# Reviewing a nanobody against a Mortierella cyanovirin-N domain

The starting design was a nanobody directed at a cyanovirin-N domain-containing protein from Mortierella sp. NVP85. Nothing was measured at the bench: the structures and all effects on binding are computational predictions.

Target sequence, possibly one domain of the protein: MSFQLSSTDIHLVDGHILTASCEGGGGWHHATLDLNDFLGNKDGVFDVHSANFSHTAESVSIIVSQDKVTLVASLRKWDGSLNPTQHLDLSKYIVNDSGALRSVVYASPTGSAAALLGRVLRVHDPPSA

Starting nanobody: QVQLVESGGGLVQAEGSLRLSCLVSGDVSINAYMGWYRQAPGKQREFVARIDSDGSTKYADSVRGRFTISKDNSKKTLYLQMGSLQPEDTAVYYCRLIGRGTYWGQGTQVTVSS

In silico complex, binder last:
Amino acid sequence: MSFQLSSTDIHLVDGHILTASCEGGGGWHHATLDLNDFLGNKDGVFDVHSANFSHTAESVSIIVSQDKVTLVASLRKWDGSLNPTQHLDLSKYIVNDSGALRSVVYASPTGSAAALLGRVLRVHDPPSA
Amino acid sequence: QVQLVESGGGLVQAEGSLRLSCLVSGDVSINAYMGWYRQAPGKQREFVARIDSDGSTKYADSVRGRFTISKDNSKKTLYLQMGSLQPEDTAVYYCRLIGRGTYWGQGTQVTVSS
């Protein structure tokens, strides 16, 4: 789902809280989704089955376009060096569920894949570089 | 200012146990990458164990099954429980935090006598 097509004012708060005004139920709703709940950093690469990516990231931003919403960050590797300019297409993993932002990936153990909307259609791919 | 202070080292007999602590202070989260490294006399510093930001762990082959890394978020403290210690485990043990910046502790000496 391409949540950006039904959402406005898409931005990050504190480098990890995705915030938008999302269309649902005939109106617009303020919505937030903490990316740290399902998104992590494994040796300098985004990992959508993890957590707490922002604690090892620098220069975090998003780029919103017609086609996608791209998370951009420099990510620390396990050797302490910085892997710059990593990209993740958030539109592949996030849906607007009737005015609420929701992840379609499961993140263990803080998240439950059984609790995610549309979980039969679960995300099967790792993040693209 | 971020500081990492190790403690719990000392002299122990072979097959003994020690628990190392690394107290983290300053404006930093321990939900970043944290790890233990060691350096024996005349050798390069080597990886011992890590705990990633999502809580997953990894161990060097030489310590797997004998050492356990853990943390306590309420105390901002990283631990290394070391069991079945051998003389070859003798080293200075260093705590490391990799977050937005990278930091090392000053180290704590572990000496295992035969």

Numbering runs sequentially along each chain, rather than by an antibody scheme.

In CDR1, S29 rested on target H55 and Y33 on target W78. In CDR2, R50 and D52 also met W78, while D52, D54 and S56 gathered around target K42 and S53 hydrogen-bonded to target A51 and N52. CDR3 laid I98 and T102 against target R76 and G80, with hydrogen bonds from R96 to target D79 and from the R100 backbone to target H55 and R76.

## 1. D54N

D54N, in CDR2, made predicted affinity much lower. Asparagine kept the hydrogen bond to target S50 but lost the salt bridge to target K42 and the packing on A51. Binder D52 and S56 also let go of K42, so removing the charge may have loosened that whole cluster.

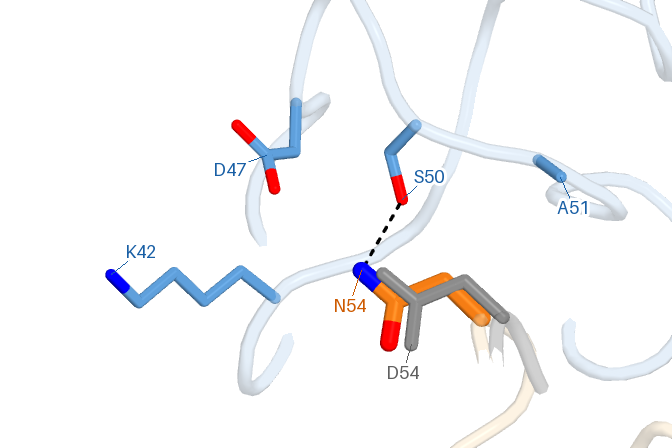
D54N beside target K42, D47, S50 and A51, with the old side chain gray, the new one orange and target residues blue. Throughout, dashed lines are the polar contacts of just the one model drawn; the description keeps to bonds found in a majority of the models.

## 2. A32G

Predicted affinity was about the same with A32G in CDR1. Alanine and glycine both only grazed target H55 and T56, suggesting that the methyl group contributed little. The starting design remained the running best.

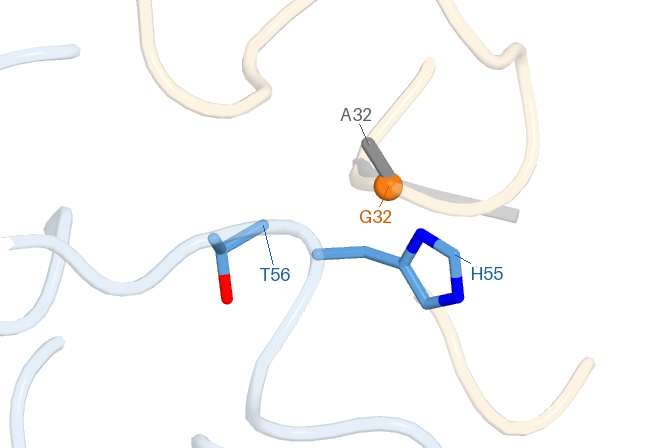
A32G near target H55 and T56.

## 3. R50Y

With R50Y in CDR2, predicted affinity was far lower. Tyrosine still packed on target W78 and added a hydrogen bond to it, but binder D52 lost its own bond to W78. Arginine can lay its flat, charged end against a tryptophan, an arrangement the stiffer tyrosine may not have matched.

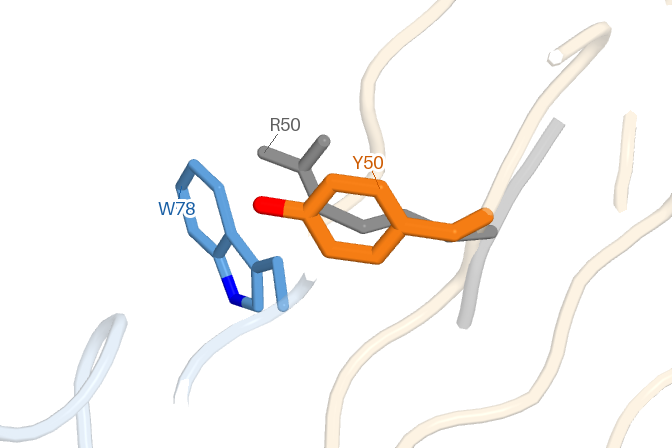
R50Y beside target W78.

## 4. S29Y and T102I

Pairing S29Y in CDR1 with T102I in CDR3 gave much lower predicted affinity. The small polar originals had touched target H55 and target R76 and G80, respectively. Their bulkier replacements yielded no reliable binding geometry, and neither edit could be blamed separately.

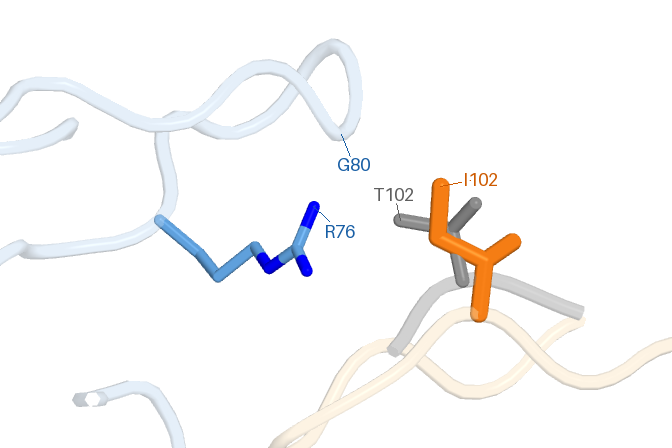
T102I beside target R76 and G80.

## 5. Y33L and R96G

Predicted affinity fell steeply with Y33L in CDR1 and R96G in CDR3. The pair removed a ring from beside target W78 and the side chain bonded to the backbone of target D79. The complex could no longer be modelled with confidence, and either loss might have been responsible.

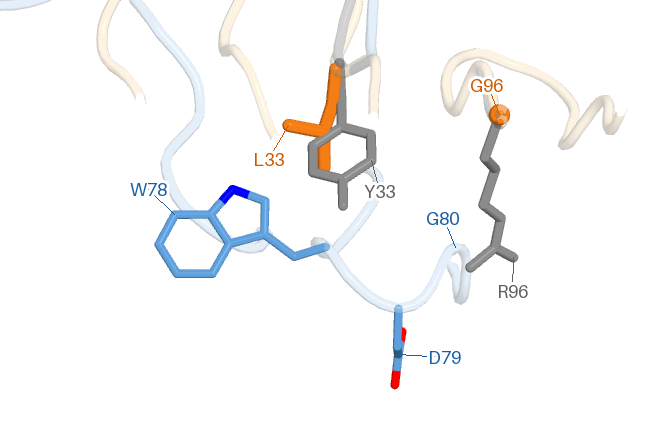
Y33L and R96G laid onto the earlier pose, near target W78, D79 and G80.

## 6. I98G

The CDR3 edit I98G left predicted affinity far lower. Isoleucine had packed against target R76 and G80, whereas the glycine variant found no convincing placement. Deleting the side chain probably removed useful nonpolar packing and made the loop more flexible.

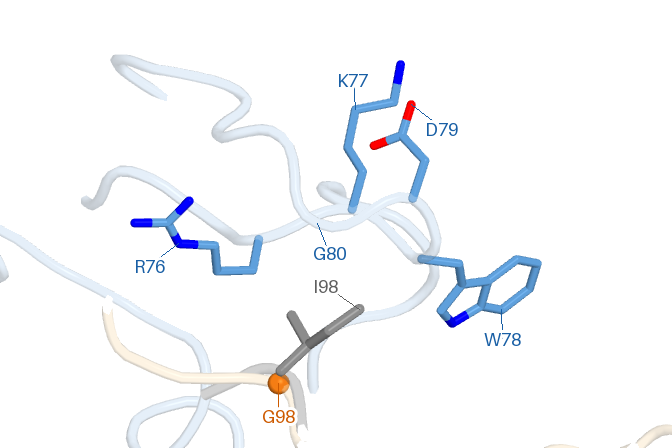
I98G laid onto the earlier pose, beside target R76, W78 and G80.

## 7. S53T

S53T in CDR2 produced higher predicted affinity and became the running best. Threonine preserved the hydrogen bonds to the target's A51 backbone and N52, and added packing on that asparagine, plausibly through its extra methyl group. Binder N31 also settled against target N52, and Y33 bonded to target N41. Binder D54 lost its salt bridge to target K42, which was evidently dispensable here.

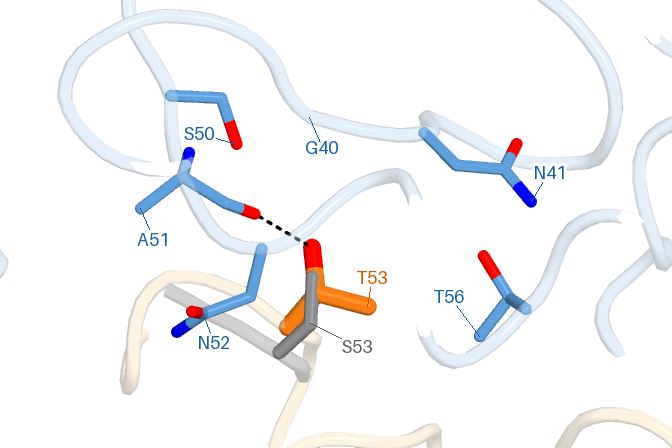
S53T near target S50, A51 and N52, with the old binder laid onto the new pose.

## 8. Y33F and S56H

Together, Y33F in CDR1 and S56H in CDR2 gave higher predicted affinity, and both were carried forward. Phenylalanine gave up tyrosine's hydrogen bonds to target N41 and D43, retained packing on N41, T56, K77 and W78, and reached R76 too. Histidine touched target T110, where serine by then had no stable partner. Binder R96 lost its bond to target D79. The hydroxyl at position 33 appeared expendable, but the gain could not be assigned to either edit.

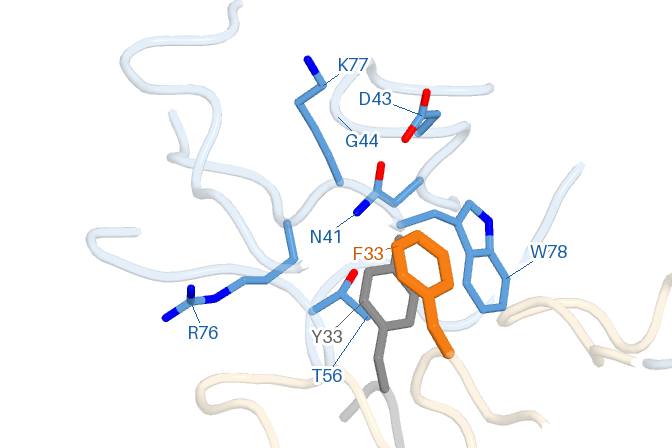
Y33F among target N41, D43, T56, R76, K77 and W78.

## 9. F33E

F33E in CDR1 sent predicted affinity far lower. The ring had nestled among target N41, T56, R76, K77 and W78; with glutamate, no dependable pose emerged. Despite the basic residues nearby, this pocket seemed to need a broad nonpolar surface rather than a carboxylate.

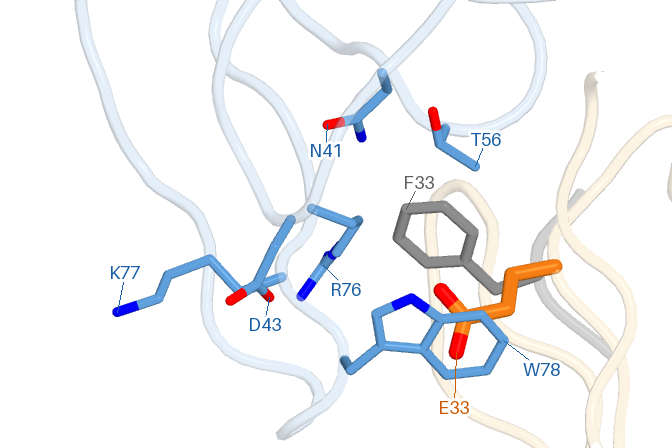
F33E laid onto the earlier pose, among target N41, T56, R76, K77 and W78.

## 10. R96Q

Predicted affinity was lower with R96Q in CDR3. Arginine had only brushed target W78, D79 and G80, and glutamine made no lasting contact. Binder G99 and R100 lost backbone bonds to target R76 and H55, respectively, so R96 may have helped position the loop. Its charge may also have suited D79.

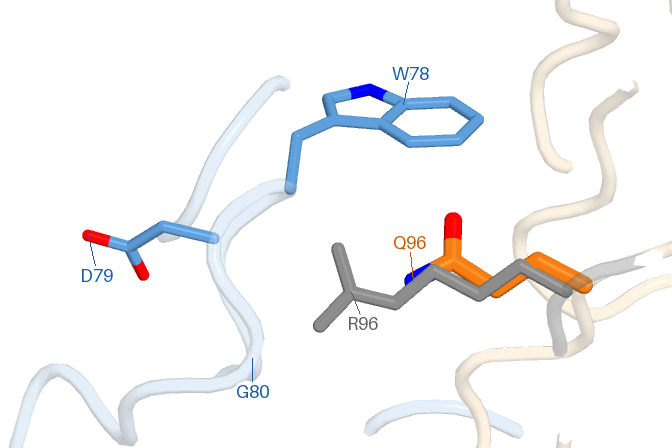
R96Q near target W78, D79 and G80.

## 11. R50Y and R96Y

Combining R50Y in CDR2 with R96Y in CDR3 made predicted affinity much lower. Both arginines had lain near target W78, and the variant had no trustworthy pose. This agreed with the earlier R50Y result and left the effect of R96Y unresolved.

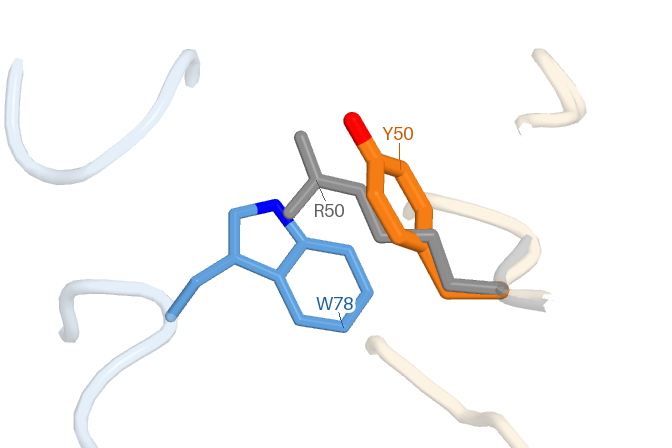
R50Y laid onto the earlier pose, beside target W78.

## 12. T102D

T102D in CDR3 left predicted affinity essentially unchanged and was not kept. Threonine's packing on target G80 gave way to a glancing approach to D79 and G80, and binder R100 lost its backbone bond to target H55. Neither contact appeared decisive alone.

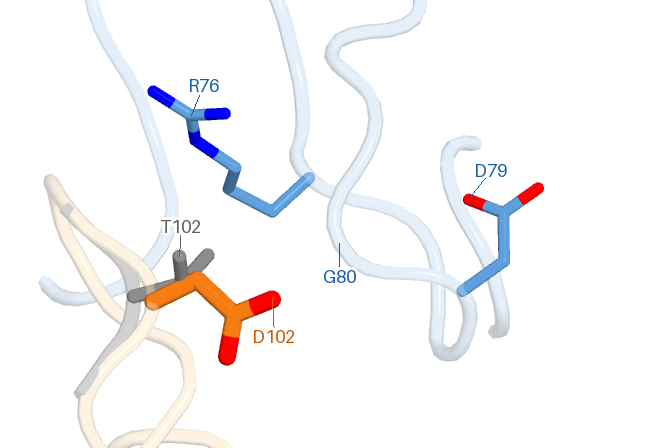
T102D near target R76, D79 and G80.

## 13. D52N

With D52N in CDR2, predicted affinity was higher, giving a new running best. The aspartate, no longer paired with target K42, had been only loosely touching the target. Asparagine hydrogen-bonded to the backbone of target N41 and packed on W78. A neutral amide can donate a hydrogen bond and costs less to bury than an unpaired charge, which may explain the gain.

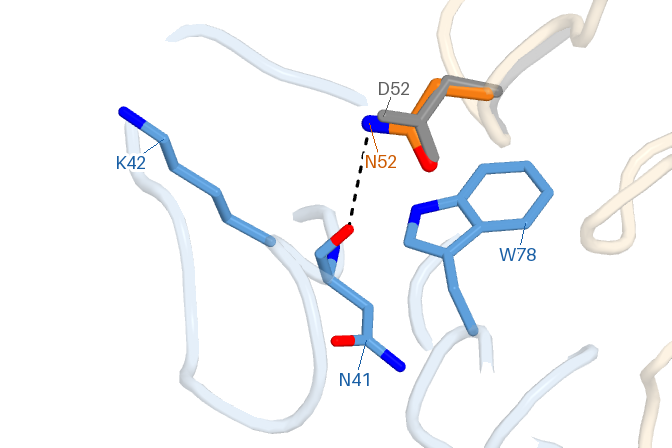
D52N beside target N41, K42 and W78.

## 14. R50S

Much lower predicted affinity followed R50S in CDR2. Serine scarcely reached target W78, and binder F33 lost its packing on target N41, T56 and R76. Since tyrosine had also fared poorly, arginine's particular combination of reach, shape and charge probably mattered.

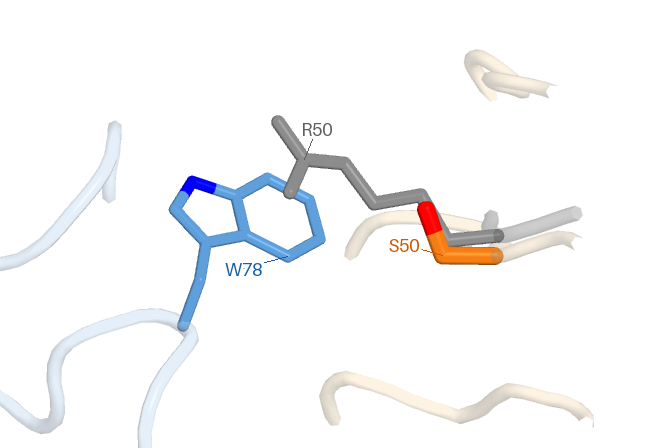
R50S beside target W78.

## 15. I98V and R100F

The CDR3 pair I98V and R100F made predicted affinity far lower. Valine retained target R76 but lost W78 and G80. Phenylalanine kept the backbone bond to R76 but lost the bonds to target S54 and H55. New bonds from binder R96 to target W78 and D79 apparently did not compensate, and the edits' separate effects remained unknown.

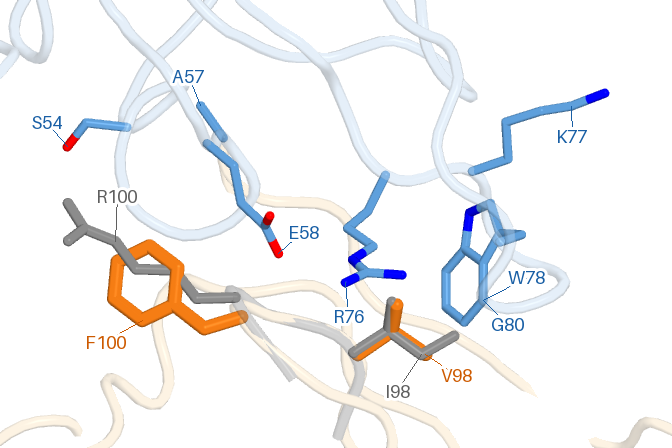
I98V and R100F near target S54, R76, W78 and G80.

## 16. S29E and G99V

Predicted affinity dropped sharply with S29E in CDR1 and G99V in CDR3. Glutamate still rested on target H55, while valine lost glycine's backbone bond to target R76. Binder R100 and T102 also lost contacts. A branched side chain may have distorted CDR3, though a cost from S29E could not be excluded.

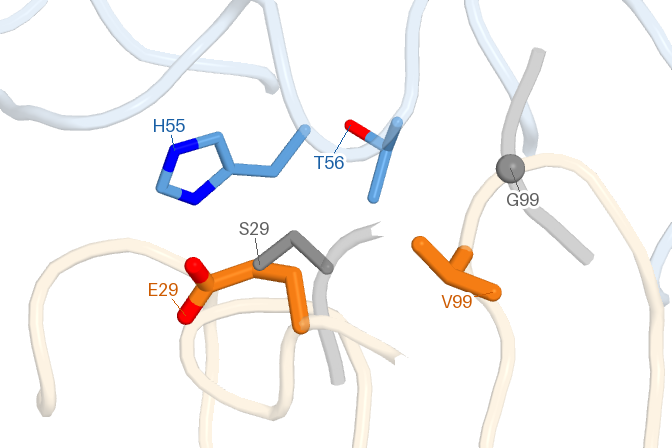
G99V and S29E near target H55 and T56.

## 17. T53S

Restoring serine in CDR2 with T53S gave much lower predicted affinity. Serine made the same contacts with target A51 and N52, and the only one lost was between binder F33 and target R76. The contacts did not explain so large a drop, but the result again favored threonine.

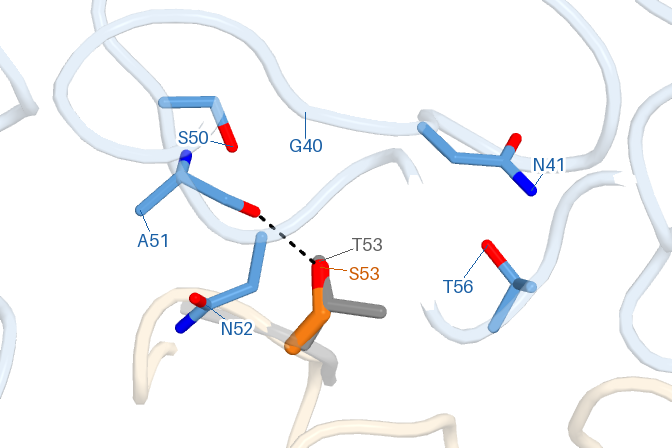
T53S near target S50, A51 and N52.

## The final design

The best design overall was variant 13, carrying Y33F, D52N, S53T and S56H. Its predicted affinity was much higher than the starting design's, and its interface was modelled with confidence.

Final nanobody: QVQLVESGGGLVQAEGSLRLSCLVSGDVSINAFMGWYRQAPGKQREFVARINTDGHTKYADSVRGRFTISKDNSKKTLYLQMGSLQPEDTAVYYCRLIGRGTYWGQGTQVTVSS

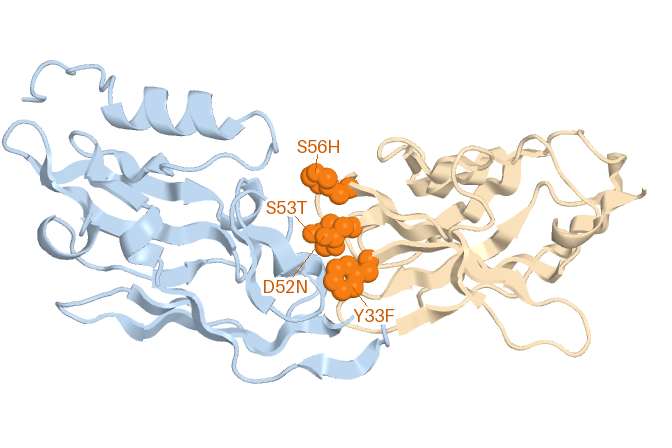
The final complex, with the target pale blue, the binder pale orange and side chains that differ from the start as orange spheres.

## What this target wants

The predictions favor a binder that surrounds target W78 and packs against R76. That means an aromatic ring at binder position 33, arginine at 50, a neutral amide at 52 and isoleucine at 98. Threonine is preferred at 53, against target A51 and N52. Aspartate at 54 and arginine at 96 each did better than an amide, although the final D54 lay close to the like-charged target D47.

Binder G99 and R100 supplied backbone bonds to target R76 and are sensible to keep, though they were changed only in pairs. H56 was likewise never isolated and was not among the final interface's contacts. Positions 32 and 102 tolerated glycine and aspartate, respectively, without gain.

The predictions argue against glutamate at 33, tyrosine or serine at 50, serine at 53 and glycine at 98. They also caution against chasing salt bridges to target K42, since the best design had none.